Mutating a nanobody against a RelE/StbE family toxin

The target was a type II toxin-antitoxin system mRNA interferase toxin of the RelE/StbE family.

Target sequence: MKRPLLRSPAFVRAAQKLVKKNPDIIREFHSTLELLAENAFHPKLKTHKLKGKLEGSWACSVDYDLRILFDFVTFQGKEAILLLTLGTHKEVY

Starting nanobody, numbered sequentially rather than by an antibody scheme: QLQLVESGGGLVQAGGSMRLSCAASRNIIVLFVGWHRQAPGKQRELVAKIYDEFTIYADSVKGRFTISRDNTKNTVYLQMNSLKVEDTAVYYCAALTRNTFEQYWGQGTQVTVSS

Modelled complex:
Amino acid sequence: MKRPLLRSPAFVRAAQKLVKKNPDIIREFHSTLELLAENAFHPKLKTHKLKGKLEGSWACSVDYDLRILFDFVTFQGKEAILLLTLGTHKEVY
Amino acid sequence: QLQLVESGGGLVQAGGSMRLSCAASRNIIVLFVGWHRQAPGKQRELVAKIYDEFTIYADSVKGRFTISRDNTKNTVYLQMNSLKVEDTAVYYCAALTRNTFEQYWGQGTQVTVSS
């Protein structure tokens, strides 16, 4: 089931920094977001629930190191994905 | 060092209302602030989180509890309505910093709902 993506201000700022620092990742980043909206549990995303300091939130993989952090929410009566921020493997885990 | 201080807990009759406050010792940039609770003999569970303007609630409290934030006072609130005996717990405020992903917890405030 396709879910709309809601972008927090923190996510927007993190994405802008990513694009400025590493513009080559833009295509993979956008492709990952499209796949996340289409099928959040697609095996390529390696979607998983987080533990510890980020317990209750979810992560999926953009590449080897970069993760998108998000939550499943209900927005205006519909299931949606709230994009929280980006993090490296070391920052998240 | 950031400190979180909860207030507003106490004793209330079932069906009543109560508002909890979580004040931060200084203005810091957080990714989210949340309320957790721990009932006797149970594991701590998430109650509500607030991310900028978005809110998330546990199913058990949807429609009854509202989380809100006043950035001018560095304070997050949990408005609890239609309280049930099952809501009895110690309520903890927690914050996660945006850039360093550091988690801070308050000391907790007791909420007791009597029948």

Every outcome below rests on scoring the interface of a predicted structure, so neither structures nor outcomes were measured.

The first mutant, with Y51I in the binder's CDR2 and Q103W in CDR3, was inferior by the score to the starting design, which remained the baseline. Y51 had hydrogen-bonded to target D71 and rested against target L82 and L84, while Q103 had touched target K53. Isoleucine cannot make that side-chain bond, and tryptophan adds bulk, but the mutant could not be placed reliably enough to show whether either mattered.

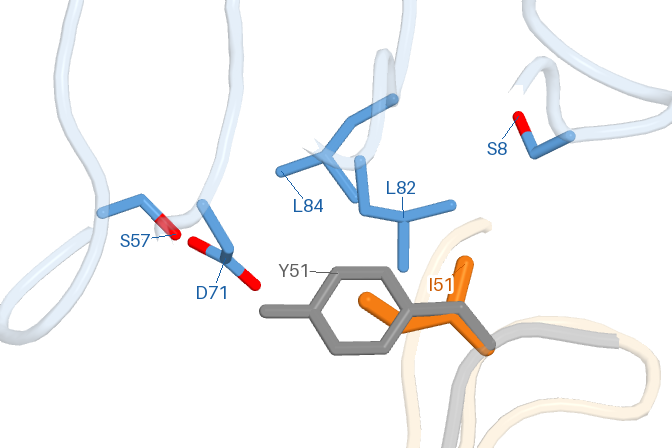
Y51I beside target D71, L82 and L84, with the old side chain gray, the new one orange and target residues blue. Here and below, any dashes link polar atoms that lie close in one sampled model; the text counts only contacts that most of the models share.

Pairing Y51S with F54W in CDR2 also gave an inferior score. F54 had lain against target L6 and L82, so both mutations faced the same nonpolar patch. No dependable binding mode emerged. Serine may have covered too little of the patch, or tryptophan may have fitted it poorly.

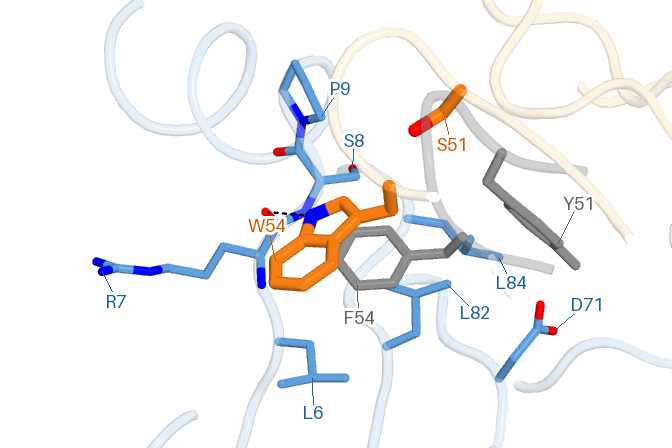
F54W and Y51S near target L6, D71, L82 and L84.

L31F in CDR1, together with Y51R, was inferior to the baseline. L31 had contacted target T85, but the new arrangement was uncertain. Although arginine could in principle pair with target D71, it would also bring a charge close to two target leucines, a possible cost alongside the larger ring at binder position 31.

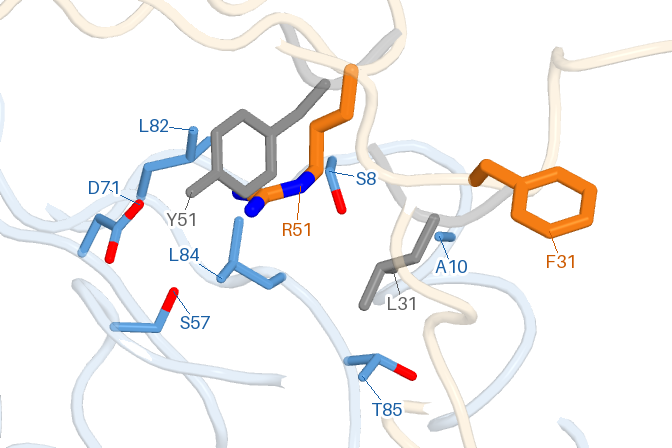
Y51R and L31F laid onto the earlier design's pose, near target D71, L82, L84 and T85.

The CDR3 mutations R98S and F101Y likewise scored as inferior. Serine removed a positive charge that had sat near target R13, while tyrosine added a hydroxyl to a ring nestled among target K53, L54, L69 and T85. Burying that hydroxyl might have outweighed any relief of repulsion, though the predicted complex was too uncertain to tell.

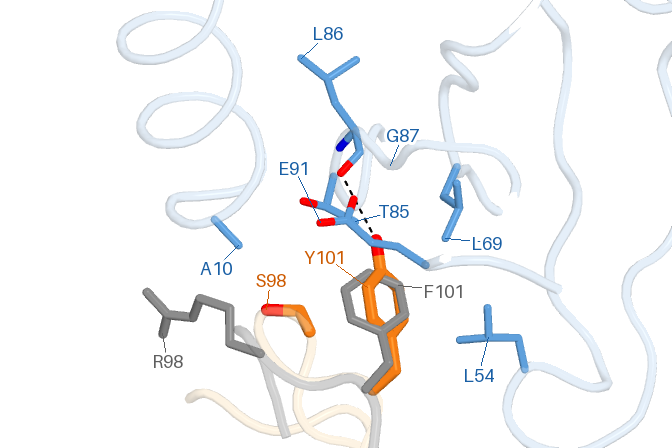
F101Y and R98S with target A10, L54, L69 and T85.

R98D alone was superior by the score and became the baseline. R98 had leaned on target A10 with its charge close to the equally positive target R13. D98 formed a salt bridge with that arginine instead. Because nothing else was mutated, the gain belonged to this mutation, most plausibly through the exchange of repulsion for attraction.

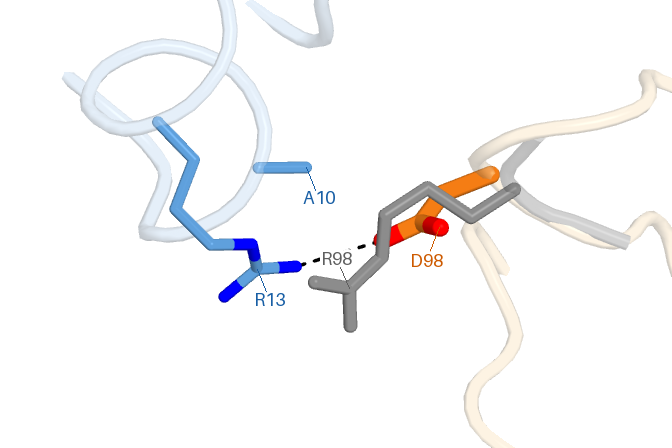
R98D beside target A10 and R13.

Adding Y51T and F101L produced a superior mutant, and both were carried forward. T51 kept contact with target L84 but gave up target L82 and the hydrogen bond to target D71. L101 retained the backbone hydrogen bond to target K53 and the contact with target E91 that F101 had made in the baseline, while losing target L69 and T85. These losses did not explain the gain, although smaller side chains may have let the loops settle more comfortably.

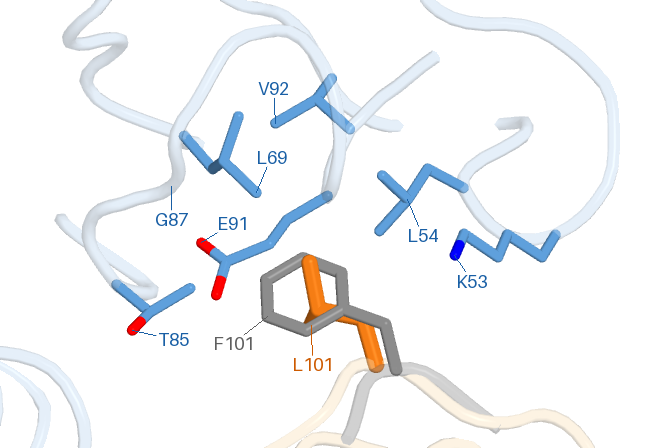
F101L among target K53, L69, T85 and E91.

With K49R in CDR2 and L101I, the score was inferior. R49 preserved lysine's hydrogen bond to target S57 and salt bridge to target D71, and also reached target G56 and the backbone of target E55. I101 gained target L54 but lost the backbone bond to target K53, which also slipped away from binder L96. Isoleucine branches next to the backbone and may have disturbed CDR3, a loss that the added contacts apparently did not repay.

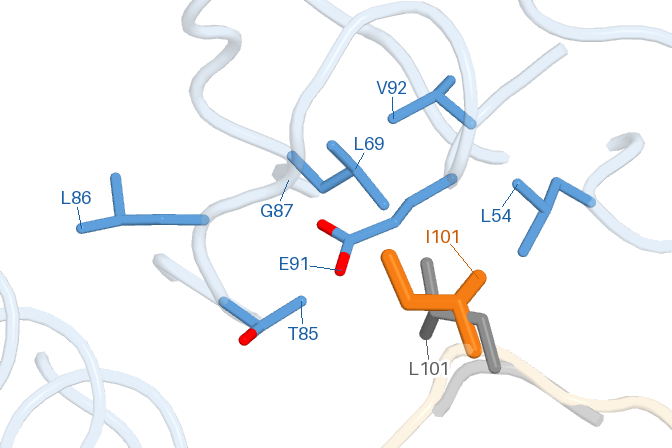
L101I near target L54 and E91.

The combination of L31Y and the CDR2 mutation I56L was far inferior. In the baseline, L31 sat against target L84 and T85, and I56 against target D71. The mutant had no trustworthy placement, but a long, polar-tipped ring may have been hard to accommodate where L31 had fitted.

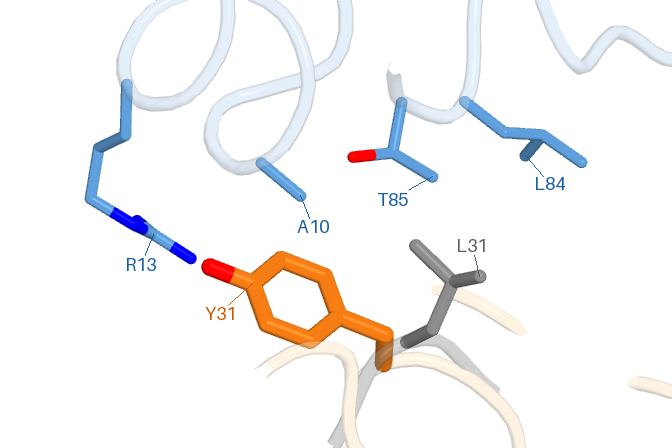
L31Y superimposed on the earlier design's pose, beside target L84 and T85.

F54Y with I56V was about level by the score, and neither was kept. Y54 held on to target L6, V73 and L82 but lost phenylalanine's contact with target F75. V56 still touched target D71. Keeping an aromatic ring and a branched nonpolar side chain seemed to preserve most of the fit.

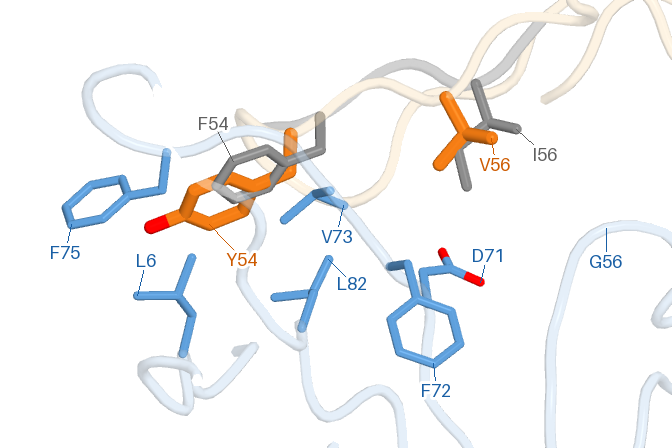
F54Y and I56V with target L6, D71, V73, F75 and L82.

When F54Y was combined with I29P in CDR1, the result was inferior. I29 had only grazed target R13, and proline made no lasting contact. Y54 now lost both target V73 and F75, while binder F32 parted from target L54 and binder L96 from target K53. Such scattered losses suggested a shift across the interface that could not be assigned to either mutation.

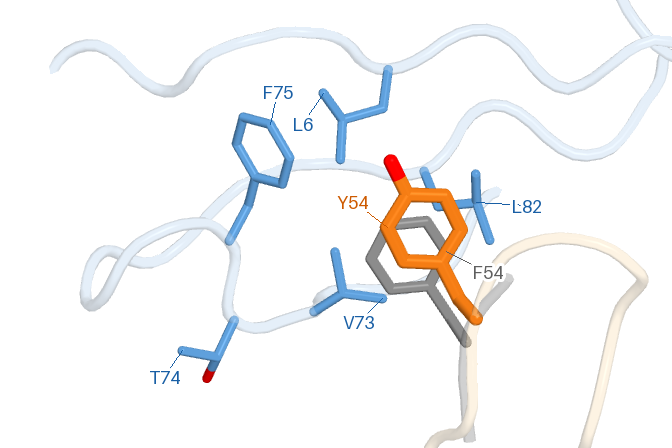
F54Y near target L6, V73, F75 and L82.

The neighbouring CDR1 mutations L31W and F32S proved far inferior by the score. Tryptophan put a much larger group where leucine had met target L84 and T85, and serine removed the ring that had covered target L54. Crowding and lost nonpolar contact were both plausible, but the prediction did not settle on a credible complex.

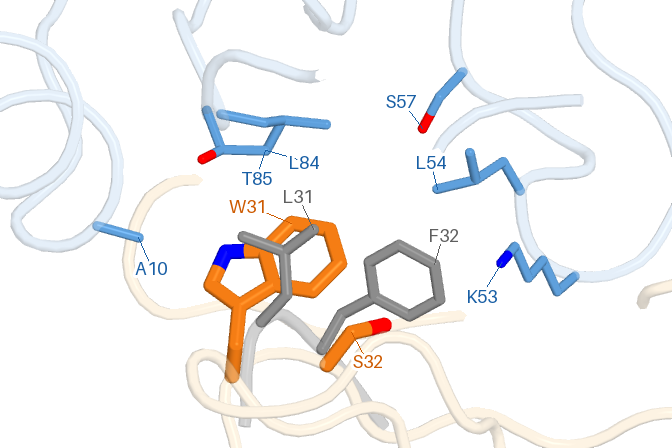
L31W and F32S laid onto the earlier design's pose, with target L54, L84 and T85.

K49H plus T51F was also far inferior. K49 had engaged target S57 and D71, and T51 had touched target L84. Histidine is shorter than lysine and mostly uncharged, so it would probably sustain the salt bridge poorly, while phenylalanine restored bulk without a hydroxyl. The new contacts could not be established.

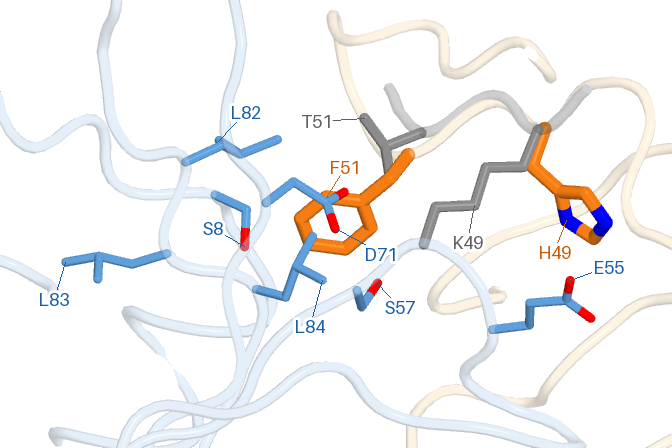
T51F and K49H overlaid on the earlier design's pose, near target S57, D71 and L84.

A mutant carrying D98R and L101G scored as far inferior to the baseline. It gave up the aspartate that paired with target R13 and the leucine side chain that met target E91, and its position on the target was unresolved. Renewed repulsion would agree with the earlier R98D result, although glycine may also have loosened CDR3.

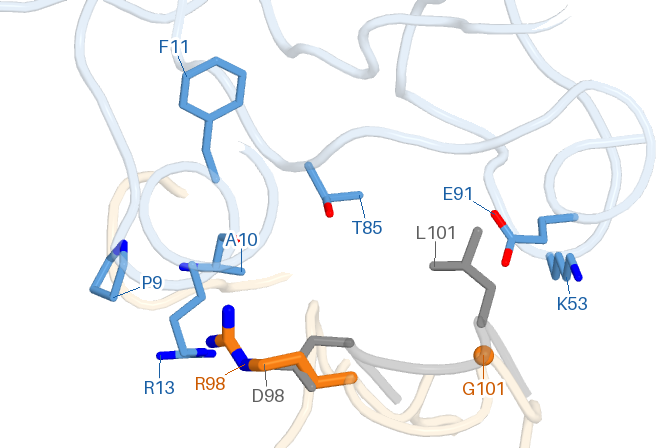
L101G and D98R placed on the earlier design's pose, with target R13, K53 and E91.

F32V and I56L together left the score essentially unchanged, and the baseline stood. V32 no longer reached target L54, and L56 merely brushed target G56 where isoleucine had rested on target D71. Neither original contact therefore seemed essential. The tolerance of I56L here also pointed to L31Y as the likelier culprit in their earlier pairing.

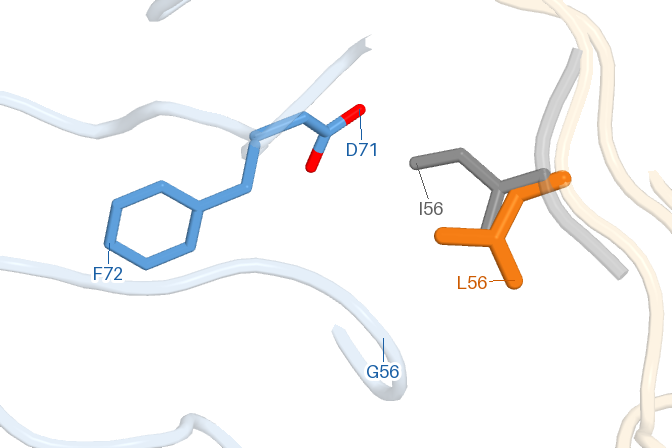
I56L beside target G56, D71 and F72.

Introducing L31D and T51R gave a far inferior score. Binder L31 and T51 had both rested on target L84, with L31 also meeting target T85. The mutant's pose was too doubtful to reveal new contacts, but two charged groups beside a target leucine might have been costly to strip of water.

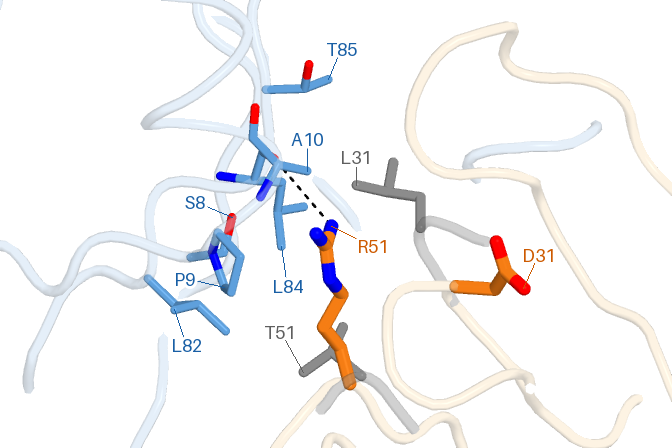
T51R and L31D near target L82, L84 and T85.

I29P combined with D52L in CDR2 was far superior by the score, and both entered the baseline. D52 had scarcely met target P9, whereas L52 lay against target S8 and P9, and binder T51 gained a hydrogen bond to target D71. P29 again had no steady partner. Leucine probably suited the target's nonpolar proline ring better than a carboxylate did. Since I29P had also appeared in an inferior mutant, D52L was the likelier contributor, but it was never tested alone.

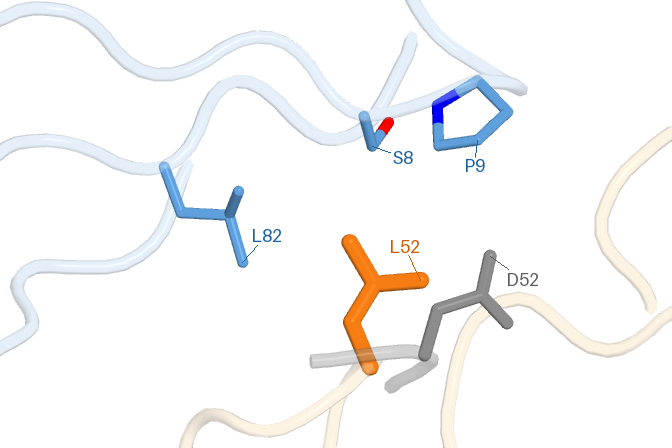
D52L beside target S8, P9 and L82.

L52F with F54M was far inferior to this baseline. F52 met the same target S8 and P9 as leucine had. M54 kept target V73, F75 and L82 but lost target L6, and the bond from binder T51 to target D71 disappeared. The bulkier F52 may have displaced CDR2, or flexible methionine may have covered the nonpolar patch less well than a flat ring.

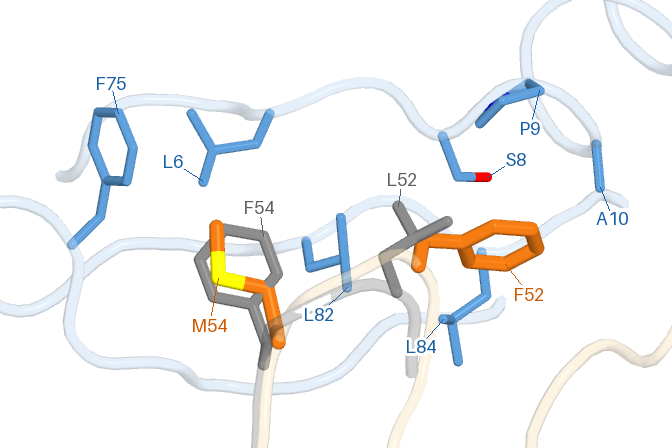
F54M and L52F with target L6, S8, P9, F75 and L82.

T55P in CDR2 and L96V in CDR3 yielded a superior score, and this mutant became the baseline. Neither threonine nor proline at binder position 55 touched the target consistently, and V96 kept leucine's contact with target K53 while losing target L54. The contacts offered no explanation for the gain. Proline might have steadied CDR2, but the two mutations were not tested separately.

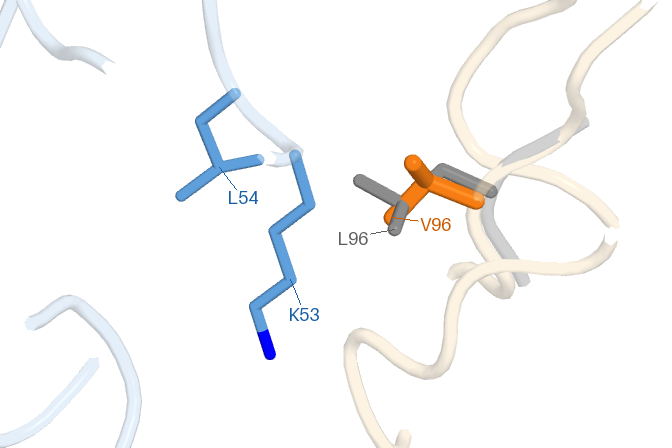
L96V next to target K53 and L54.

With F32T and I56K, the mutant was inferior by the score. T32 lost phenylalanine's contact with target L54. K56 still lay against target D71 and added a hydrogen bond to the backbone of target F72, while binder L52 gained target L82. Binder T51, however, lost its bond to target D71, so a second lysine near that aspartate may have upset the arrangement around it.

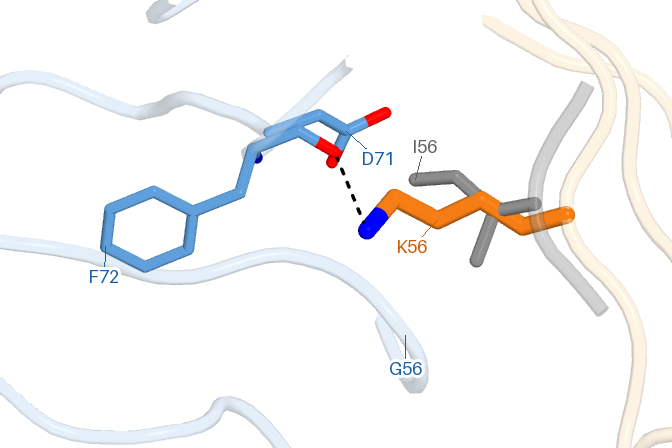
I56K beside target G56, D71 and F72.

The best design overall carried I29P, Y51T, D52L, T55P, L96V, R98D and F101L. It was far superior by the score to the starting nanobody, and its interface was predicted with confidence.

Final nanobody: QLQLVESGGGLVQAGGSMRLSCAASRNIPVLFVGWHRQAPGKQRELVAKITLEFPIYADSVKGRFTISRDNTKNTVYLQMNSLKVEDTAVYYCAAVTDNTLEQYWGQGTQVTVSS

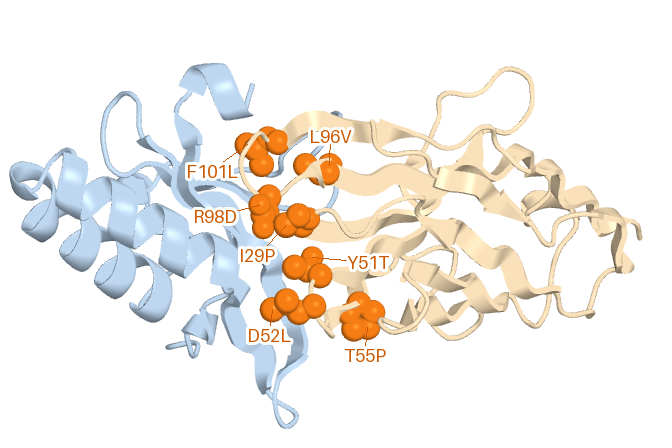
The whole final complex, with the target pale blue, the binder pale orange and side chains that differ from the start as orange spheres.

The predictions favored a CDR2 that satisfied target D71 and covered the nonpolar strand surface beside it. That meant lysine at binder position 49 for the salt bridge to target D71 and the bond to target S57, and threonine at 51 to bond to the same aspartate while touching target L82 and L84. Leucine at 52 suited target S8 and P9, and phenylalanine at 54 spanned target L6, V73, F75 and L82. In the other loops, they favored leucine at binder position 31 against target L84 and T85, aspartate at 98 opposite target R13, and leucine at 101 with its backbone bonded to target K53. Binder positions 32 and 56 tolerated modest nonpolar replacements, while the roles of binder P29, P55 and V96 remained unclear.

The predictions argued against arginine at binder position 98, rings or a negative charge at 31, arginine at 51, and mutations that broke the hydrogen bonds to target D71 or K53. Only the preference at 98 was isolated by a single mutation, and the rest were inferred from pairs.